Reading a nanobody interface on a Mut7-C RNase domain protein

The target is a Mut7-C RNase domain-containing protein, or possibly one domain of it. The binding site brings together an aromatic patch, a stretch of exposed backbone and one face of a helix.

Target sequence: MTKIIVDGMLGNVAKWLRLLGIDTYYERDLEDDKLIELASKYNAILITGDEELSFKAFRKNIKVILLKNKLTKKSMIKKVLSELNINKNNLEIGSRCIRCNNLLKPIDKNLISNKLPKKIIENNDEFWYCDKCDKIYWYGSHWRNIEKELNEILA

The binder is a nanobody with three binding loops, CDR1, CDR2 and CDR3.

Starting sequence: QVQLVESGGGVVQTGDSLMLSCTVSGHTVSSFAVGWFRQTPRKQREFVAAIRRILSSKIYGNSVKGRFTVSRDNAKNMVYLRMNSLKPEDTAVYFCAVGFNFLPDGRNPDDYDYWGQGTQVTVSS

Predicted starting complex, target first:
Amino acid sequence: MTKIIVDGMLGNVAKWLRLLGIDTYYERDLEDDKLIELASKYNAILITGDEELSFKAFRKNIKVILLKNKLTKKSMIKKVLSELNINKNNLEIGSRCIRCNNLLKPIDKNLISNKLPKKIIENNDEFWYCDKCDKIYWYGSHWRNIEKELNEILA
Amino acid sequence: QVQLVESGGGVVQTGDSLMLSCTVSGHTVSSFAVGWFRQTPRKQREFVAAIRRILSSKIYGNSVKGRFTVSRDNAKNMVYLRMNSLKPEDTAVYFCAVGFNFLPDGRNPDDYDYWGQGTQVTVSS
């Protein structure tokens, strides 16, 4: 399974890839040499908007996806999906924590009823959590608010 | 090419449980939305349950919520509808459907791409 590392300057790209269920390594403050080291160690594809970093990585036989600054966020995501040859119909959308990339786990509503506003508990039957971040997820307005953009990216 | 075949229908008594199955074949997609619908002899199609692509989250029609459970097993390409506490009003032909788009509503039959031929469920009083 191909690993993906995203340049610290592309945080919004990293978040969207994780939201789509794609295993995406991202840390904001990594130096270029560390990014190259990690990409080499894990045989990962490096995603960056920085041409100098791209050339440096290419010289070390690291596969690079270069996202030029003029691209919109939607175009950047589409380019990544295309260059990774990802079948959009196989994406496990919502399966990953957008904060830390961990796979989310289902959790019994009764175990978390004290941890969320009563309105959320009353209006939802299914919940998921990230055991690394201790963050709880559910199908709510945040998903409904981005549905148009999701459809456009995956069209 | 995509084919859906429902099974598990039959004649049961009020209060019984029944599990319907739907085999989904002819595709290479591992992530798809699923819907169950039913049609009475008066030919009105009613939404029963769905699984969205996002989070694989589940939706139920008001008349079946708490009694029915929708699920799927992607390894077997199977979709299930567990029906508990059956009532004569549940008598219908049950159809499974799949869609490869996002189905944020899930309740709209026009959003599904492929349909099975249906299986009859009859609940005696």

Residues are numbered sequentially along each chain, without an antibody numbering scheme. On the target, the aromatic patch is W128, Y137, W138, Y139 and W143, the stretch runs from K88 to G94, and the helix continues from W143 through E147, L150, N151 and L154.

Every structure and outcome here is computed, so each is a plausible prediction that no measurement has verified. Replacements are always in the binder, and each design is built on and compared with the running best, initially the starting sequence.

Design 1 is S57M+F102Y, in CDR2 and CDR3. True or false: it is predicted to bind less tightly than the start.

Prediction: False; it binds more tightly, and both replacements are kept. The binder's S57 only grazes the target, whereas the longer, nonpolar methionine rests on target Y139. Binder Y102 gives up the phenylalanine's packing on target I93 and L154. Meanwhile, binder R52 gains a hydrogen bond to target Y139 and a salt bridge to E147. The methionine is a plausible contributor, but the two replacements cannot be separated.

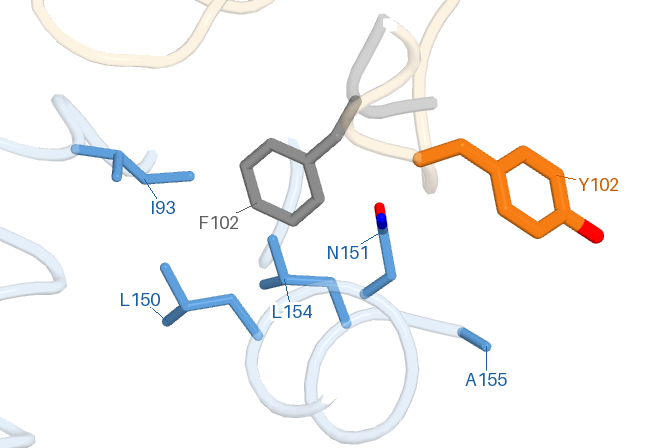
F102Y near target I93, N151 and L154, with the old side chain gray, the new one orange and target residues blue. Here and below, any dashes link polar atoms that lie close in one sampled model; the text follows the consensus of the predictions, so the two can differ.

Design 2 is F32L, in CDR1. What's the verdict?

Prediction: Favourable: binding improves, and L32 is carried forward. The phenylalanine has no steady target contact, and leucine only brushes target N89. Binder R53 recovers a hydrogen bond to the backbone of target L91, lost in design 1. The smaller side chain may help indirectly by letting the loops settle.

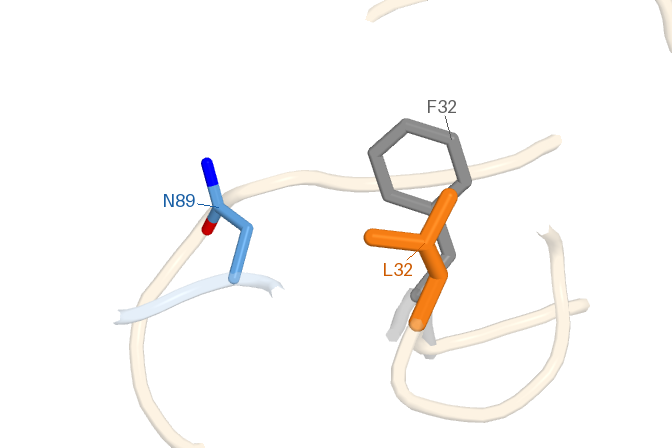
F32L beside target N89.

Design 3 is S30I+L55A+Y102F, with a replacement in each loop. Would it disrupt binding?

Prediction: Yes, severely, and no reliable placement on the target emerges. Binder S30 and Y102 make only glancing contacts, but L55 nestles against target G94, W128, Y139 and W143 while its backbone hydrogen-bonds to that of I93. Alanine would leave most of that space empty, making it the likeliest culprit, though it is not tested alone.

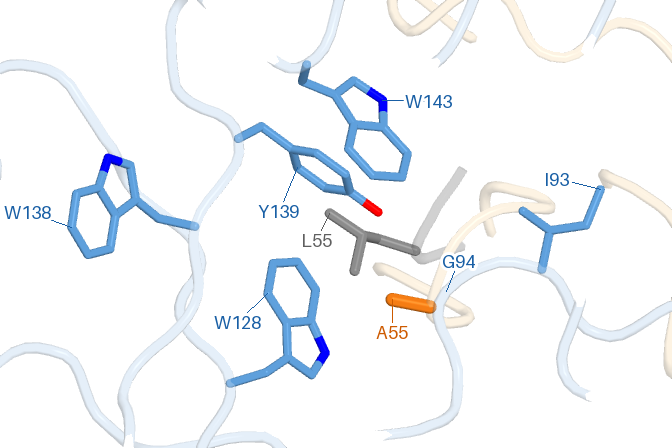
L55A among target I93, G94, W128, Y139 and W143.

Design 4 is L55V, in CDR2. What verdict would you give it?

Prediction: Unfavourable; binding drops sharply, again without a dependable pose. Valine is nonpolar like leucine, but it is shorter and branches next to the backbone. It probably cannot reach far enough into the target's aromatic patch, so hydrophobicity alone seems insufficient.

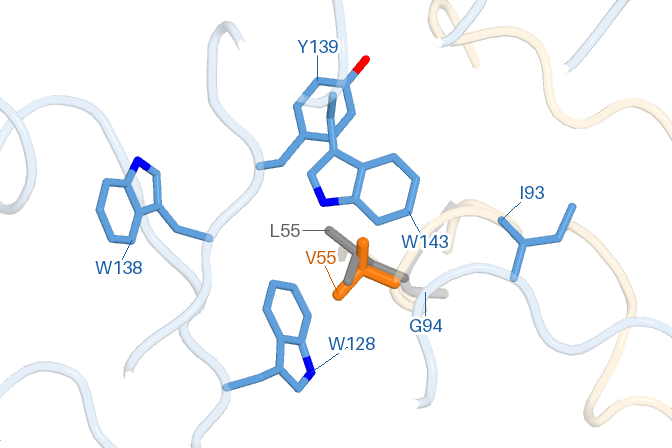
L55V facing target W128, W138, Y139 and W143.

Design 5 is T28Q, in CDR1. True or false: it is predicted to bind less tightly than the running best.

Prediction: True, far less tightly. The threonine lightly touches target N90, and glutamine finds no lasting partner. Over in CDR3, binder L103 loses its backbone hydrogen bond to target N151 and its packing on L154. The slight local contact does not explain so large an effect.

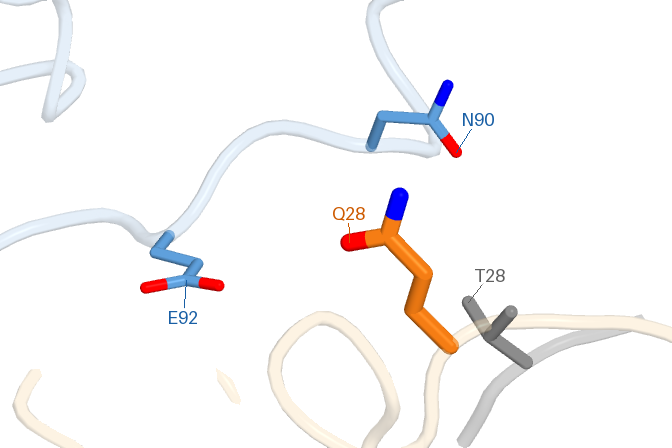
T28Q near target N90 and E92.

Design 6 is L55Y+Y102G+P104K, in CDR2 and CDR3. What's the verdict here?

Prediction: Favourable: binding improves, and this becomes the running best. Binder Y55 keeps the leucine's contacts, extends to target Y137 and W138, and hydrogen-bonds to W143. A large ring with a polar tip suits a patch of aromatic side chains. Binder G102 skims target N151 and L154 as the tyrosine did, while K104 brushes target E147, where proline had no steady contact. Binder L103 also gains packing on E147. The contacts point to Y55, but the gain belongs to the combination.

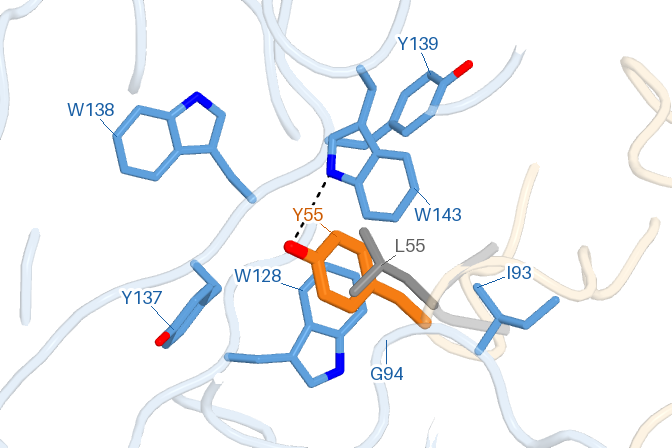
L55Y amid target W128, Y137, W138, Y139 and W143.

Design 7 is Y55N. Would it weaken binding?

Prediction: Yes, greatly. Asparagine preserves the backbone bond to target I93 and still meets W128 and W143, but loses the packing on G94, Y137, W138 and Y139 and the hydrogen bond to W143. Binder R52 also stops packing on target Y139. As with valine, the side chain appears too small to fill the patch.

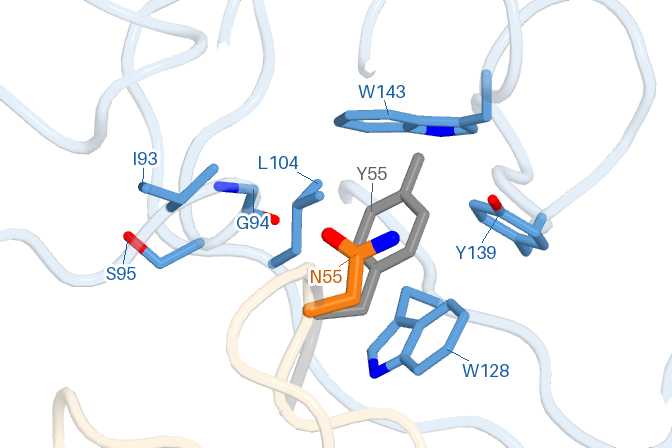
Y55N with target I93, W128, Y139 and W143.

Design 8 is L32F+Y55L+M57S, restoring three starting residues. How would you judge it?

Prediction: Unfavourable; binding goes down. Binder L55 lacks the tyrosine's contact with target Y137 and its hydrogen bond to W143. Binder S57 merely grazes target W128 and Y139, where methionine packs, and F32 loses its light touch on target N89. CDR1 also rearranges its bonds to target N89 and N90. Thinner coverage of the aromatic patch is a reasonable explanation, though no single replacement is isolated.

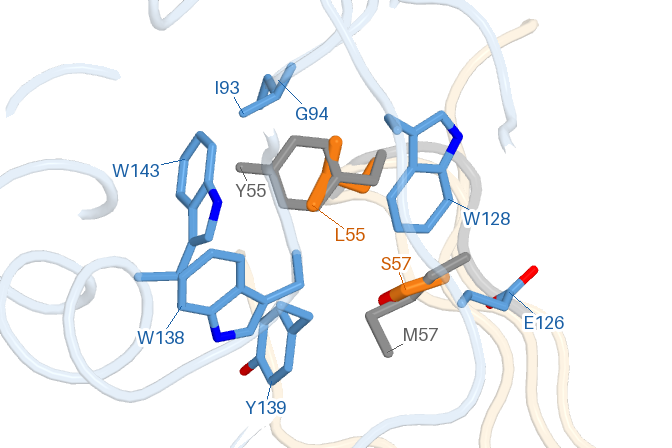
Y55L and M57S beside target W128, Y139 and W143.

Design 9 is T28Y. True or false: its predicted binding is weaker than that of the running best.

Prediction: True, much weaker. Like glutamine, tyrosine gives up the faint contact with target N90 and makes no steady new one. Binder N101 loses its hydrogen bonds to target N89, and binder L103 comes away from target E147. Both larger residues tried here disturb CDR3 contacts, so threonine may support the arrangement of the loops.

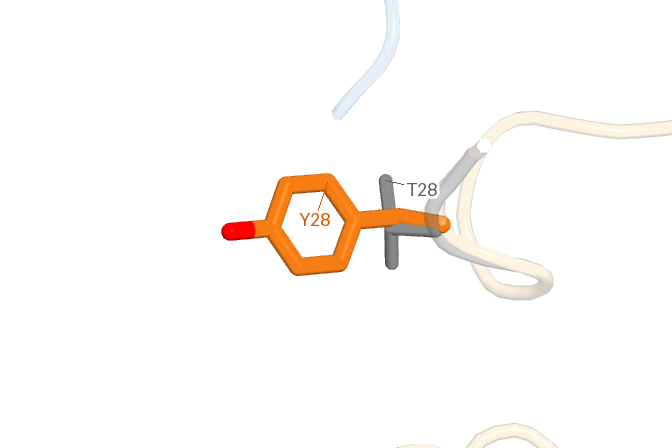
T28Y, with the old binder laid onto the new pose and no target residue close enough to draw.

Design 10 is R53Y, in CDR2. What's the verdict on this one?

Prediction: Unfavourable, with far weaker binding and no trustworthy pose. The binder's arginine hydrogen-bonds to the backbone of target K88 and L91. Its long side chain ends in several hydrogen-bond donors well suited to backbone carbonyls, an arrangement that a rigid ring with one hydroxyl probably cannot reproduce.

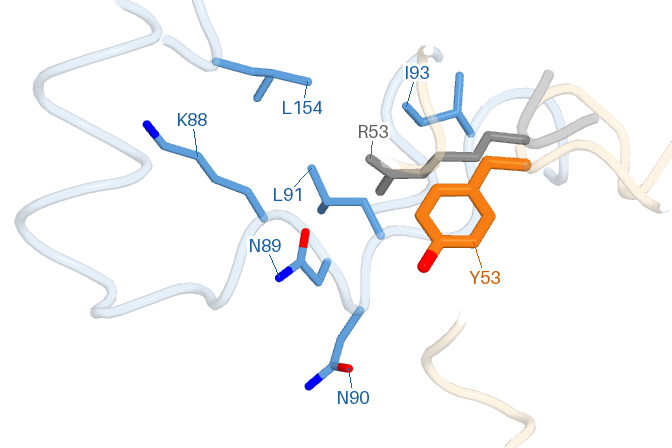
R53Y near target K88, L91 and I93.

Design 11 is Y55L+G102F+L103P, in CDR2 and CDR3. Would it disrupt binding?

Prediction: Yes, badly. Binder L103 lies against target I93, E147, L150, N151 and L154, with a backbone hydrogen bond to N151. Proline keeps only packing on N151, and it has no backbone NH to donate. Binder F102 picks up target I93, L150 and L154, but L55 covers less of the aromatic patch and binder N101 loses its bonds to target N89. Leucine at 55 appears in earlier running bests, so the CDR3 replacements probably add to the damage.

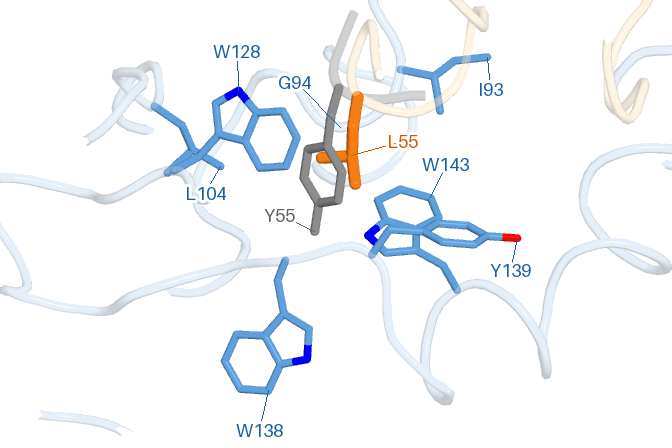
Y55L against target W128, W138, Y139 and W143.

Design 12 is S30N+R53S, in CDR1 and CDR2. What verdict would you give it?

Prediction: Unfavourable; binding falls. Binder N30 hydrogen-bonds to target E92 just as the serine does. Binder S53, however, loses the bonds to the target backbone at K88 and L91 and only skims I93. Binder N101 and L103 lose contacts too. The missing arginine is the likelier cause; the milder loss than with tyrosine may mean that a small residue is easier to accommodate.

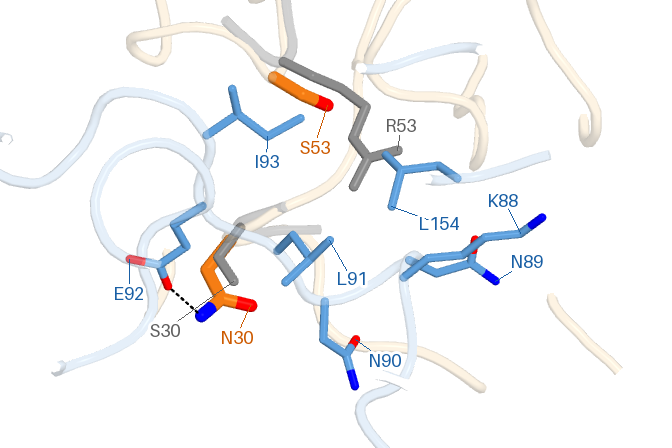
R53S and S30N along target K88, L91, E92 and I93.

Design 13 is R52V+L103Q, in CDR2 and CDR3. True or false: it is expected to bind less tightly than the running best.

Prediction: True, by a wide margin, and its position on the target is uncertain. Binder R52 packs against and hydrogen-bonds to target Y139 and forms a salt bridge with E147; valine has neither the reach nor the charge. Glutamine at binder position 103 would put a polar group against target I93, L150 and L154. Either could be responsible.

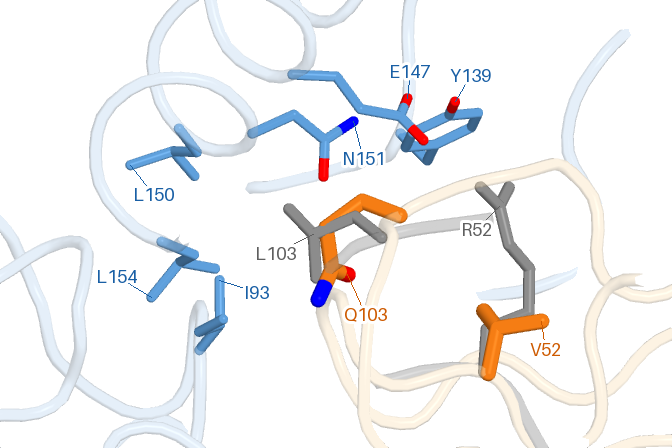
L103Q and R52V, laid onto the earlier design's pose, near target I93, Y139, E147, L150 and L154.

Design 14 is S31P+L32R, both in CDR1. What's the verdict?

Prediction: Unfavourable, with much weaker binding. Binder S31 hydrogen-bonds to the backbone of target N89 and packs on N90, and proline does neither. Binder R32 leaves N89 for a salt bridge with target E147, but the pose shifts, and binder R53 trades its bonds to target K88 and L91 for one to N151. The new ion pair apparently does not repay the lost anchors.

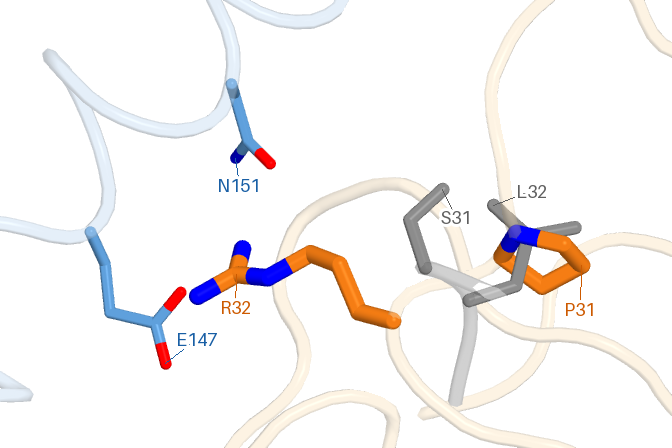
S31P and L32R with target E147 and N151, the old binder laid onto the new pose.

Design 15 is S31A+L32Y+G102R, in CDR1 and CDR3. Would it impair binding?

Prediction: Yes, heavily. Binder A31 packs on target N89 and N90 but loses the serine's hydrogen bond. Binder Y32 has no steady contact, and R102 only grazes target N151. Binder H27 and N101 also lose contacts with target N89, and binder Y55 loses its hydrogen bond to target W143. Loosening around N89 may explain the loss, without singling out one replacement.

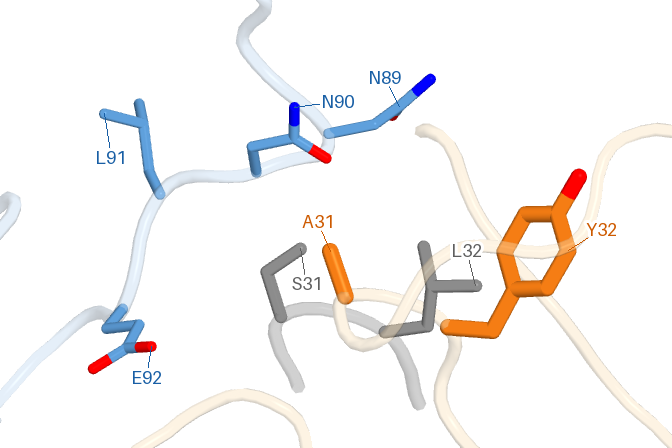
S31A and L32Y near target N89 and N90.

The overall best is design 6, which differs from the start by F32L+L55Y+S57M+F102G+P104K. It is predicted to bind far better than the start, with a confidently modelled interface.

Final sequence: QVQLVESGGGVVQTGDSLMLSCTVSGHTVSSLAVGWFRQTPRKQREFVAAIRRIYSMKIYGNSVKGRFTVSRDNAKNMVYLRMNSLKPEDTAVYFCAVGFNGLKDGRNPDDYDYWGQGTQVTVSS

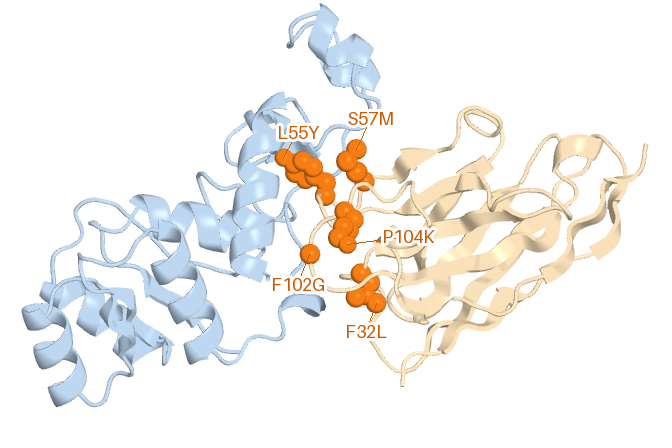
The whole final complex, with the target pale blue, the binder pale orange and side chains that differ from the start as orange spheres.

For the target's aromatic patch, the predictions favor a large side chain at binder position 55, with tyrosine the best supported, and a nonpolar methionine beside it at 57. They favor arginine at binder position 53 for the target backbone at K88 and L91, and hydrogen-bonding residues at binder positions 31 and 101 around target N89. On evidence from combined replacements, they also favor binder R52 spanning target Y139 and E147, and binder L103 lying along the helix. Leucine is preferred to phenylalanine at binder position 32, while 102 needs no large side chain.

The predictions argue against small residues at binder position 55, replacing R53, and glutamine or tyrosine in place of T28. More tentatively, they discourage proline at 31 or 103, and new contacts that come at the cost of the hydrogen bonds to the target's backbone.